Tuning a nanobody against a hemerythrin domain protein

The starting design is a nanobody modelled against a helical face of a hemerythrin domain-containing protein from Actinospica. All structures here are computed, and every effect on binding comes from calculation rather than measurement.

Target sequence: MPEGANAVTELRREHDAMEAMAARVASLEPCPERARLVHEVASRFLTHARAEQRFLYPALRRYLPAGGSDAVEQTRQDDAAEQIALSIDRAGEDSDAYEALVNQLMLDIQRHVATQETVLLPTLLDTCPPEDLNNLGRQLRAGLADEREGDA

Starting nanobody: QVQLVESGGSLVQPGGSLRLSCAASGRTDSILIVGWFRQAPGKEREFVAAIETSAGYTNYADSAKGRFTLSRDNTKNTVYLQMNSLKPDDTAVYYCAALILDLSKFFSELFNYWGQGTQVTVSS

Predicted structure:
């Protein structure tokens, strides 16, 4: 990770990674490799969402004109996607519901990326002081590392 | 599928105003984001403004802030771009674009449906 990468740069890198994983899921027919990849992308998305809830969404409240409602709506979407991921695990890949649940999770990830990349992050870049964006970037990097390690 | 038709482009004097329309038809309830882009001759297409349909978030390029306003009429499935204080640098073909989530397409293209464009010319 380059020193001084700001929050927008960090989140775009995370979105690119999730995007690549989701595209790979969509390119595969049902198989054990695909099922493992579904689990992997779900886990990565949830880790990403937790870091955003800790660090990005408070920044939305502070800097964006409707930031309070932005943060509430993004949290609600994250919670819904988590419930889909849990339903995938409970259903198992032999279930009639599995493919619909996987499709819904991939659509939830696409919605997350599209909304943030098109509207929320460009607005944050315009409204948040550069030094605060850099600090937020450091917090996000540290937060993602903590989530992957299970504890800081 | 979705079809987008822009209208309202015209020749105007500097300082004038125009209202562009983007009328959507087809699977319009699946549109997540509607955006406006523009392209002047010899230049790359550039972002102007976008509106996210679920929460109504808007985002404007620096060149549009304070002069351009998005609005939407859900009963007509139409997004409007009100352009005030027009300058010669605003001369371009203006394109309406929509993002519809589609797992068969690569994420790197955020906007996957485009209109044919409407010409805006600002000159004395």
């Amino acid at each position: 990770m380059p020193e001084g990468a700001n929050a927008v740069t960090e989140l775009r890198r995370e979105h690119d990674a999730m995007e690549a994983m989701a595209a790979r899921v969509a390119s595969l027919e049902p198989c054990p490799e695909r099922a493992r990849l579904v689990h992997e992308v779900a886990s990565r998305f949830l880790t990403h969402a937790r870091a955003e809830q800790r660090f990005l969404y408070p920044a939305l409240r502070r800097y964006l004109p409707a930031g309070g409602s932005d943060a509430v709506e993004q949290t609600r979407q994250d919670d819904a996607a988590e419930q889909i991921a849990l339903s995938i695990d409970r259903a198992g890949e032999d279930s009639d519901a599995y493919e619909a649940l996987v499709n819904q999770l991939m659509l939830d990830i696409q919605r997350h990326v599209a909304t943030q990349e098109t509207v929320l992050l460009p607005t944050l870049l315009d409204t948040c002081p550069p030094e605060d964006l850099n600090n937020l970037g450091r917090q996000l990097r540290a937060g993602l590392a903590d989530e992957r390690e299970g504890d800081a | 599928q979705v079809q987008l038709v822009e209208s309202g482009g015209s020749l105007v004097q500097p300082g004038g105003s125009l209202r562009l329309s983007c009328a959507a038809s087809g699977r319009t309830d699946s549109i997540l984001i509607v955006g406006w882009f523009r392209q002047a001759p010899g230049k790359e297409r550039e972002f102007v403004a976008a509106i996210e349909t679920s929460a109504g978030y808007t985002n404007y390029a620096d060149s549009a802030k304070g002069r351009f306003t998005l609005s939407r009429d859900n009963t007509k499935n139409t997004v409007y771009l009100q352009m005030n204080s027009l300058k010669p640098d605003d001369t371009a073909v203006y394109y309406c674009a929509a993002l519809i989530l589609d797992l068969s397409k690569f994420f790197s293209e955020l906007f996957n449906y485009w209109g044919q464009g409407t010409q805006v010319t600002v000159s004395s």

Numbering is sequential along each chain, with no antibody scheme. CDR1 rests on target R111, A114 and T118, while CDR2 sets Y57 among target D70, T115, V119 and L120. CDR3 spreads leucines and phenylalanines over the target's N103 to T118 stretch and across to its E19 and A23.

Trial 1 is L32A, shortening a CDR1 leucine that lies against target R111. The variant is predicted to bind better and becomes the working design. A32 only grazes the arginine, but CDR2 gains contacts with target E73, Q74 and T115, so losing bulk may let that loop settle closer.

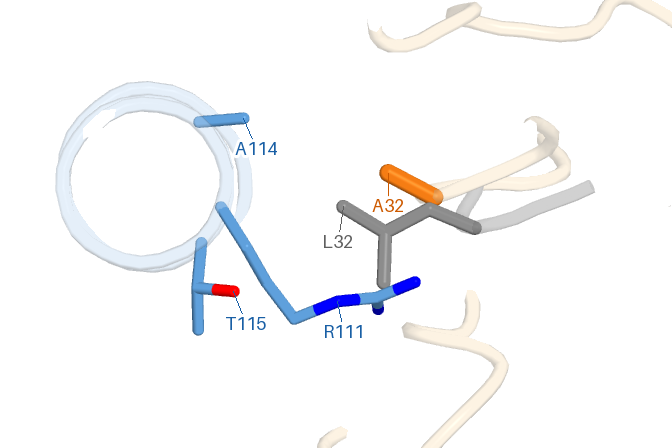
L32A beside target R111, A114 and T115, with the old side chain gray, the new one orange and target residues blue. Each close-up shows one of several predicted models, with close polar atoms joined by dashes; the text follows the consensus of the predictions, so the two can differ.

Trial 2 is T53S+Y57F+D102Q+L103M. T53 skims target R111, Y57 hydrogen bonds to target Q74, the D102 backbone bonds to target Q110, and L103 covers target M106 and L107. Predicted binding is sharply reduced. F57 keeps the packing but loses the hydrogen bonds, and M103 trades target L107 for A26. Either loss could matter, while the other changed positions keep their contacts.

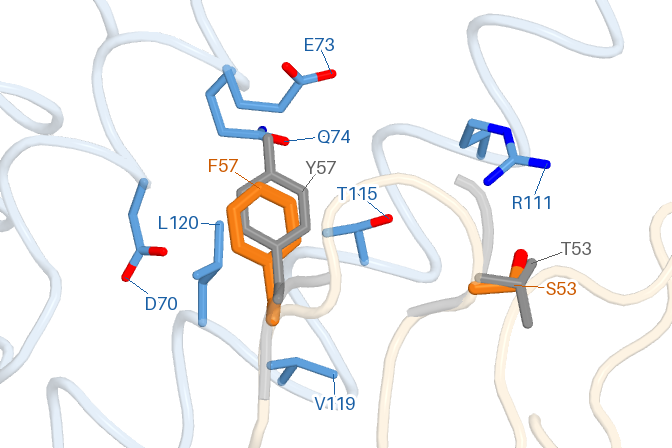
Y57F and T53S with target D70, Q74, R111 and V119.

Trial 3, T58V+L103I+K105A, alters the same leucine, along with T58, near target V119 and T123, and K105, near target Q110. This is expected to be a much weaker binder. It cannot be placed reliably on the target, so contacts offer no explanation.

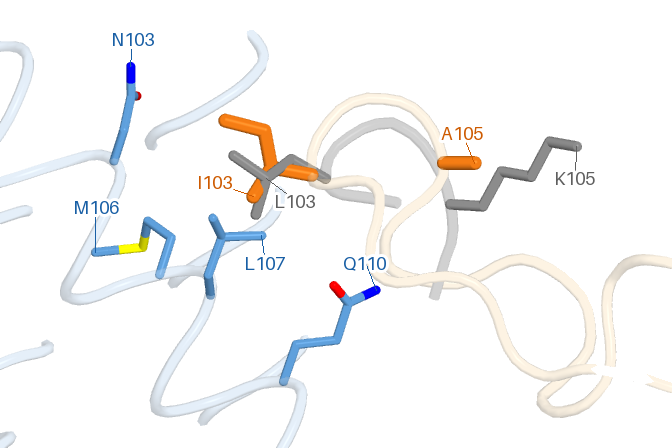
L103I and K105A with target N103, M106, L107 and Q110.

Trial 4 is A32Y+N59W+L103S. A32 sits near target R111, N59 touches target V119 and hydrogen bonds to T123, and L103 covers target M106 and L107. The variant underperforms badly in silico, with no dependable placement. Crowding by the large rings and loss of a hydrophobic contact are both plausible causes.

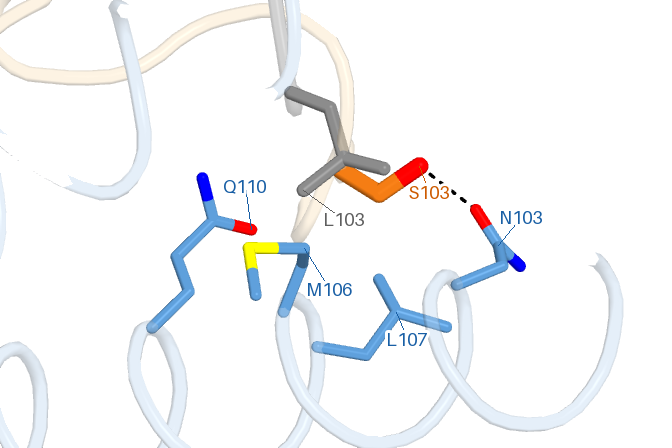
L103S with target N103, M106, L107 and Q110.

Trial 5 is I31V+E52D+S108Y. E52 forms a salt bridge with target R111 and touches T115, while I31 lightly brushes target R111 and S108 the area around target E19 and A114. Predicted binding is improved, and all three changes carry forward. D52 gives up the salt bridge and hydrogen bonds to target T115, and binder T53, Y57 and F107 gain hydrogen bonds to target R111, D70 and E19, respectively. V31 and Y108 remain peripheral, so a better CDR2 fit around the shorter acid is a reasonable guess.

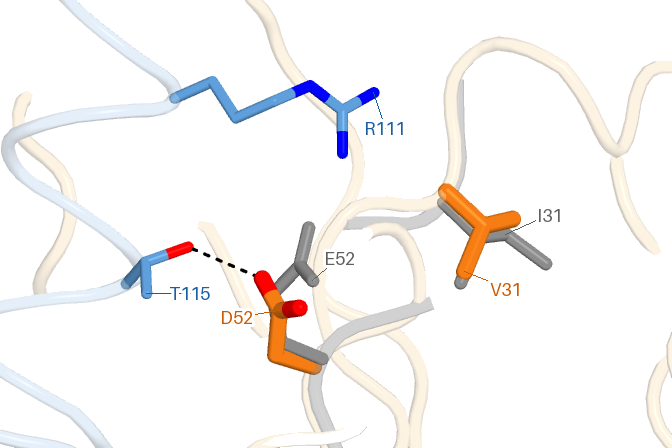
E52D and I31V with target R111 and T115.

Trial 6 is Y57K+N59L+L101G+L110A. Y57 hydrogen bonds to target D70 and Q74, N59 to the backbone of target T118, and both leucines lean on target Q110. It is predicted to bind far worse, and its position becomes uncertain. Removing a ring, polar anchors and two leucines together probably strips away too much.

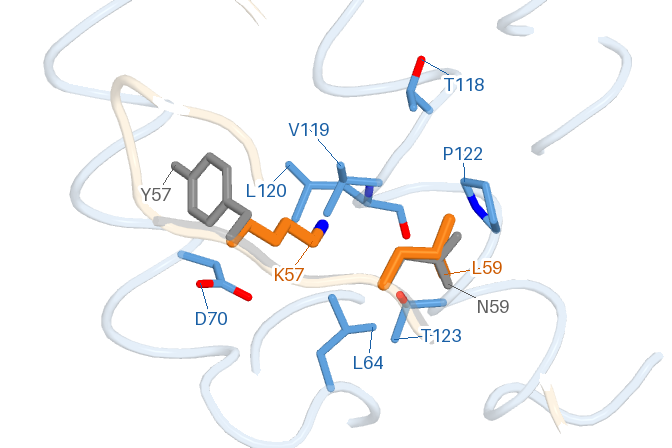
Y57K and N59L laid onto the earlier pose, near target D70, T118, V119 and L120.

Trial 7 is A55V alone, at a CDR2 alanine resting on target E73. The result is expected to be a much weaker binder. V55 retains that contact, but binder I33, T53 and K105 lose theirs with target T118, R111 and Q110, respectively. Valine branches right beside the backbone, which may disturb how the nanobody sits.

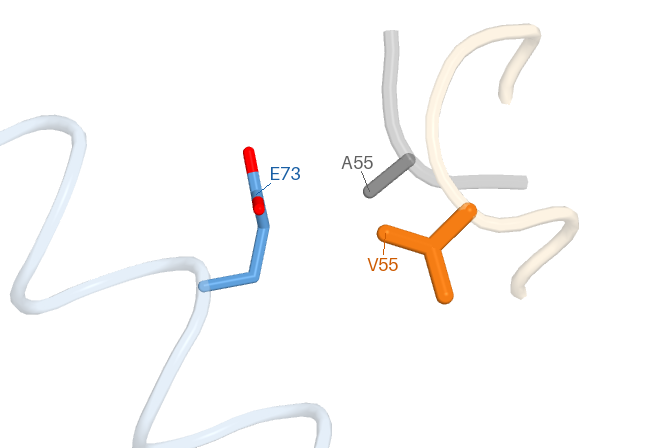
A55V with target E73.

Trial 8 is V31I+K105R+Y108A+L110Y. V31 and Y108 just reach target R111 and D16, respectively, while L110 and the K105 backbone engage target Q110. This set outperforms the working design in silico and replaces it. Y110 now lies against target E117, and the other changed residues make little or no contact. Binder I33, S54 and T58 gain contacts with target V119, E73 and T123, respectively, though Y57 and L103 lose some. The tyrosine's reach may help, but its effect is not isolated.

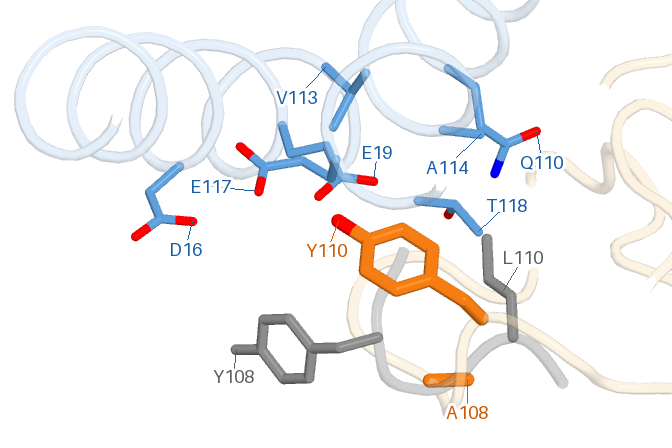
L110Y and Y108A with target D16, Q110 and E117.

Trial 9 is D52E+L101I+F106R+F107P. D52 touches target T115, L101 meets target Q110 and R111, and the phenylalanines cover target E19, A20, A22 and A23. Predicted binding is greatly reduced. E52 and R106 form salt bridges with target R111 and D16, respectively, but the contacts with those alanines disappear. Exposed charge pairs probably repay little of that lost hydrophobic packing.

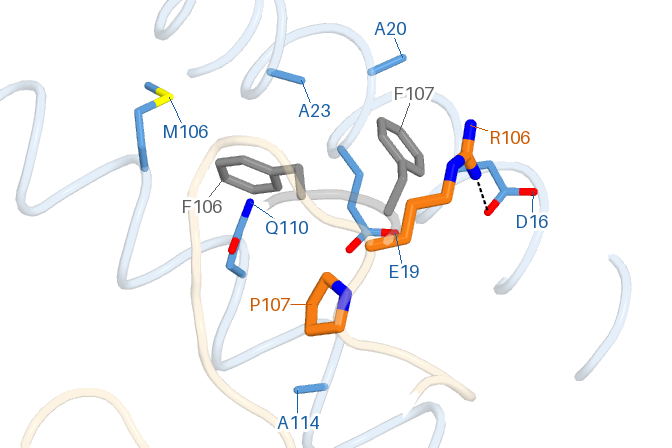
F106R and F107P with target D16, E19, A20 and A23.

Trial 10, A55V+L99G+F107K, changes residues lying on target E73, on A114, and on E19 and A20, respectively. It underperforms heavily in silico and finds no convincing pose. A55V is already costly alone, and removing two hydrophobic CDR3 side chains may add to the cost.

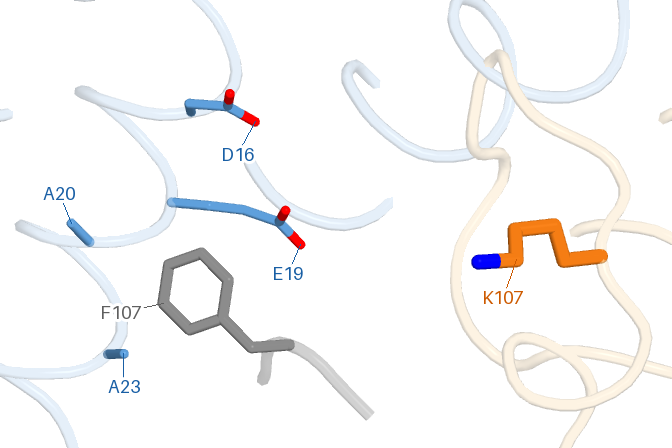
F107K laid onto the earlier pose, near target D16, E19, A20 and A23.

Trial 11 is D29Q+I33S+S54A+Y110D. D29 skims target R111, I33 covers target T115, T118 and V119, S54 hydrogen bonds to target Q77, and Y110 meets target E117. The variant is predicted to bind much worse. Its placement is unreliable, but lost packing at binder position 33 and an acid near target E117 are likely liabilities.

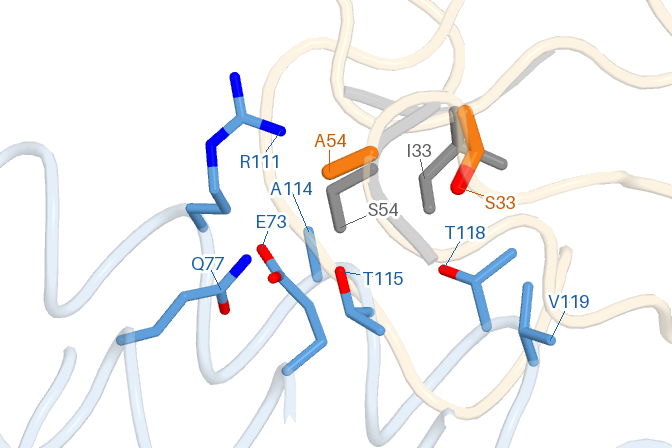
I33S and S54A laid onto the earlier pose, near target Q77, T115, T118 and V119.

Trial 12 is I33V+L103I+R105T. I33 occupies that same patch, L103 spans target N103, M106 and L107, and R105 grazes target Q110. Predicted binding falls steeply, leaving no trustworthy pose. Both sets containing L103I fare this way, suggesting that side chain shape matters there, though neither isolates it.

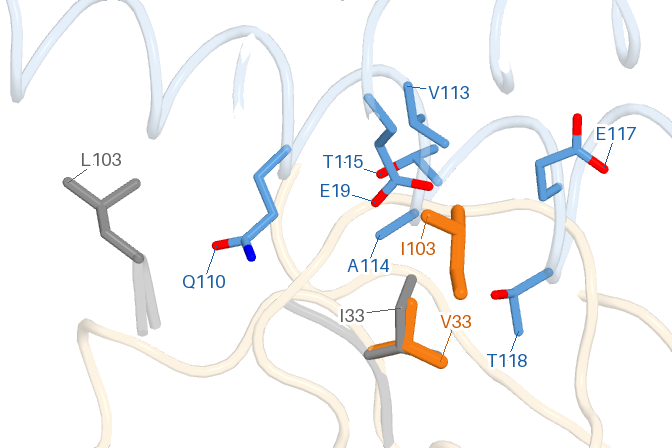
L103I and I33V laid onto the earlier pose, with target Q110, A114, T115 and T118.

Trial 13 is A55L+F106P+F107K+E109S. A55 touches target E73, the phenylalanines cover the target helix around E19, and E109 has no lasting contact. This is expected to be a weaker binder. L55 reaches further, to target Q74 and Q77, and K107 forms salt bridges with target D16 and E19, but P106 hardly makes contact. Again, charge pairs seem a poor substitute for the rings.

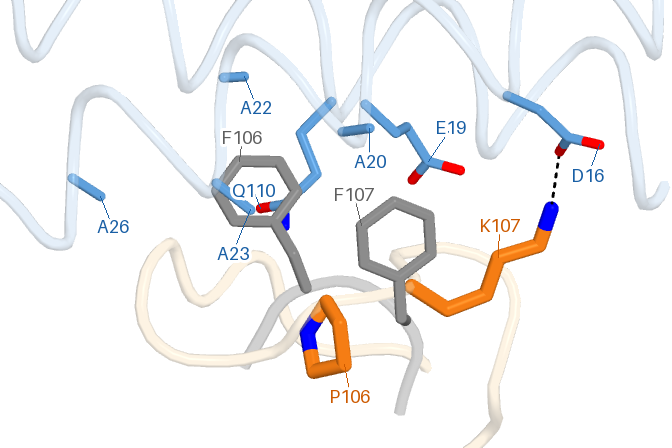
F106P and F107K with target D16, E19, A20 and A23.

Trial 14 is I33M alone, changing the isoleucine on target T115, T118 and V119. It is predicted to bind far worse. M33 loses target T115, and binder D52, S54 and T58 also shed contacts, despite gains at Y57. The compact isoleucine may brace CDR2 in a way that flexible methionine cannot.

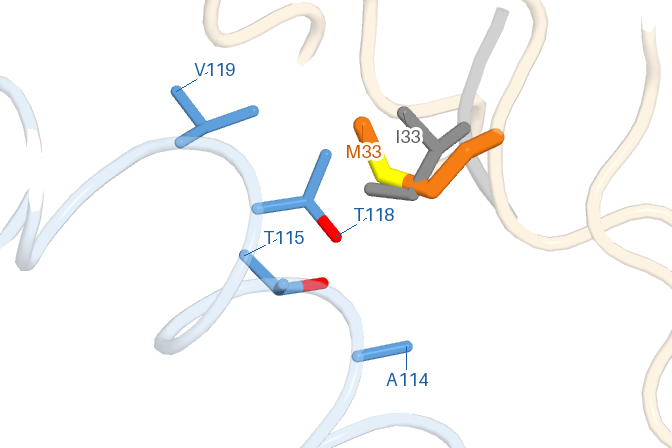
I33M with target A114, T115, T118 and V119.

Trial 15 is A55F, replacing the alanine on target E73. Predicted binding is essentially unchanged, so the working design keeps alanine. F55 adds contacts with target S69, Q74, Q77 and T115, while binder S54 loses its hold on target E73 and Q77. These may cancel, and size alone evidently does not explain the valine result.

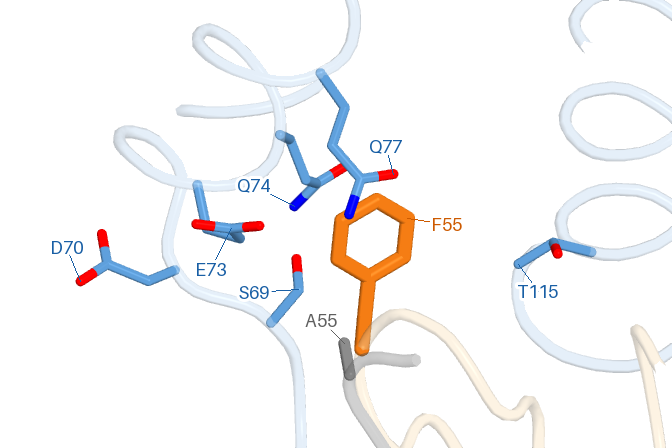
A55F with target S69, E73, Q74, Q77 and T115.

Trial 16 is L101V, shortening the leucine against target Q110 and R111. The variant underperforms severely in silico and cannot be positioned with confidence. Leucine's reach or shape appears important, although there are no dependable new contacts to confirm why.

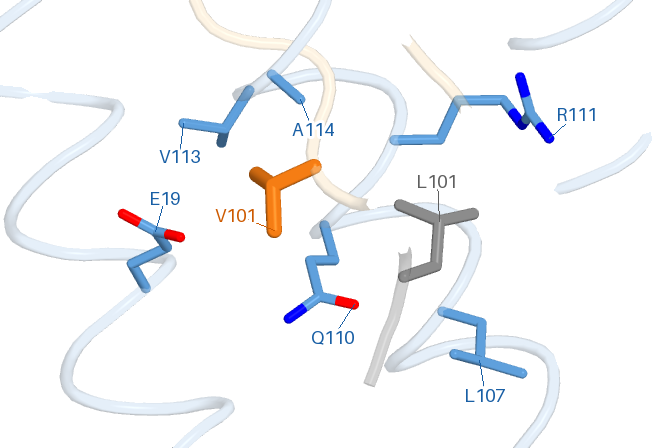
L101V laid onto the earlier pose, near target L107, Q110 and R111.

Trial 17 is I31R+I33Y+N59V+F107D. I31 sits near target R111, I33 and N59 engage target T118 and V119, and F107 covers target E19 and A20. Predicted binding is greatly reduced, and no clear pose emerges. Like charges near target R111 and E19 could contribute, as could crowding by the tyrosine.

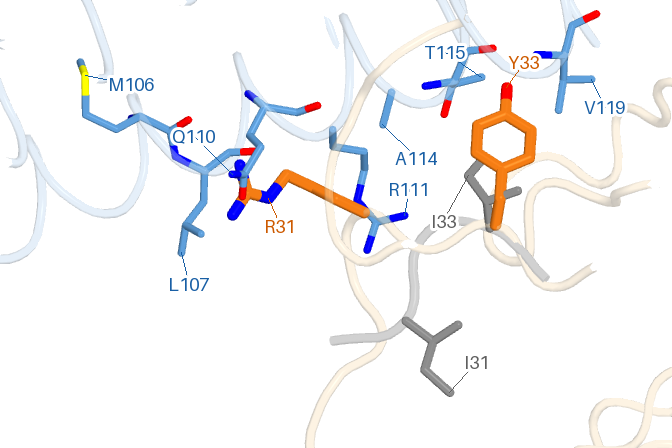
I33Y and I31R laid onto the earlier pose, near target R111, T115 and V119.

Trial 18 is I31L+Y57F+L101I+D102M. I31 and L101 adjoin target R111, Y57 hydrogen bonds to the backbone of target D70, and the D102 backbone bonds to target Q110. It is expected to be a far weaker binder. F57 and I101 still pack, but both hydrogen bonds vanish, as does the one from binder S54 to target Q77. As in trial 2, the missing hydroxyl is one suspect.

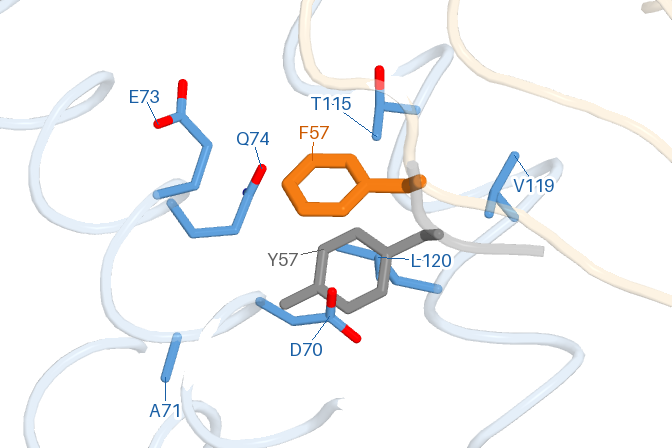
Y57F with target D70, E73, Q74, V119 and L120.

The best design is the one from trial 8, which is predicted to bind far better than the start. Its net changes are L32A+E52D+K105R+S108A+L110Y.

Final nanobody: QVQLVESGGSLVQPGGSLRLSCAASGRTDSIAIVGWFRQAPGKEREFVAAIDTSAGYTNYADSAKGRFTLSRDNTKNTVYLQMNSLKPDDTAVYYCAALILDLSRFFAEYFNYWGQGTQVTVSS

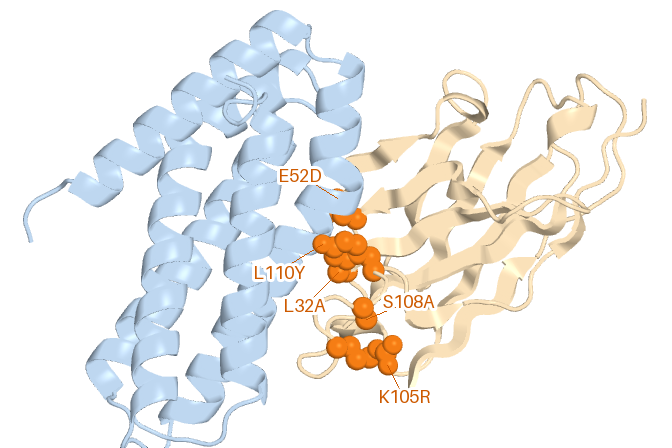
The final complex, with the target pale blue, the binder pale orange and side chains that differ from the start as orange spheres.

Against this target, the predictions favor closely fitted hydrophobic side chains supported by CDR2 hydrogen bonds. Single changes give the firmest evidence: alanine over leucine at binder position 32, I33 on target T115, T118 and V119, and L101 on target Q110 and R111. Combined changes suggest keeping Y57 with its hydroxyl near target D70, L103 on target M106 and L107, and F106 and F107 over the alanines around target E19. They also fit with short polar residues at binder positions 52, 54 and 59, and Y110 against target E117.

The predictions disfavor even conservative swaps such as I33M and L101V, as well as valine at binder position 55, where alanine and phenylalanine both serve. Sets that trade the CDR3 phenylalanines for charges or proline also fare poorly in silico, even when new salt bridges form.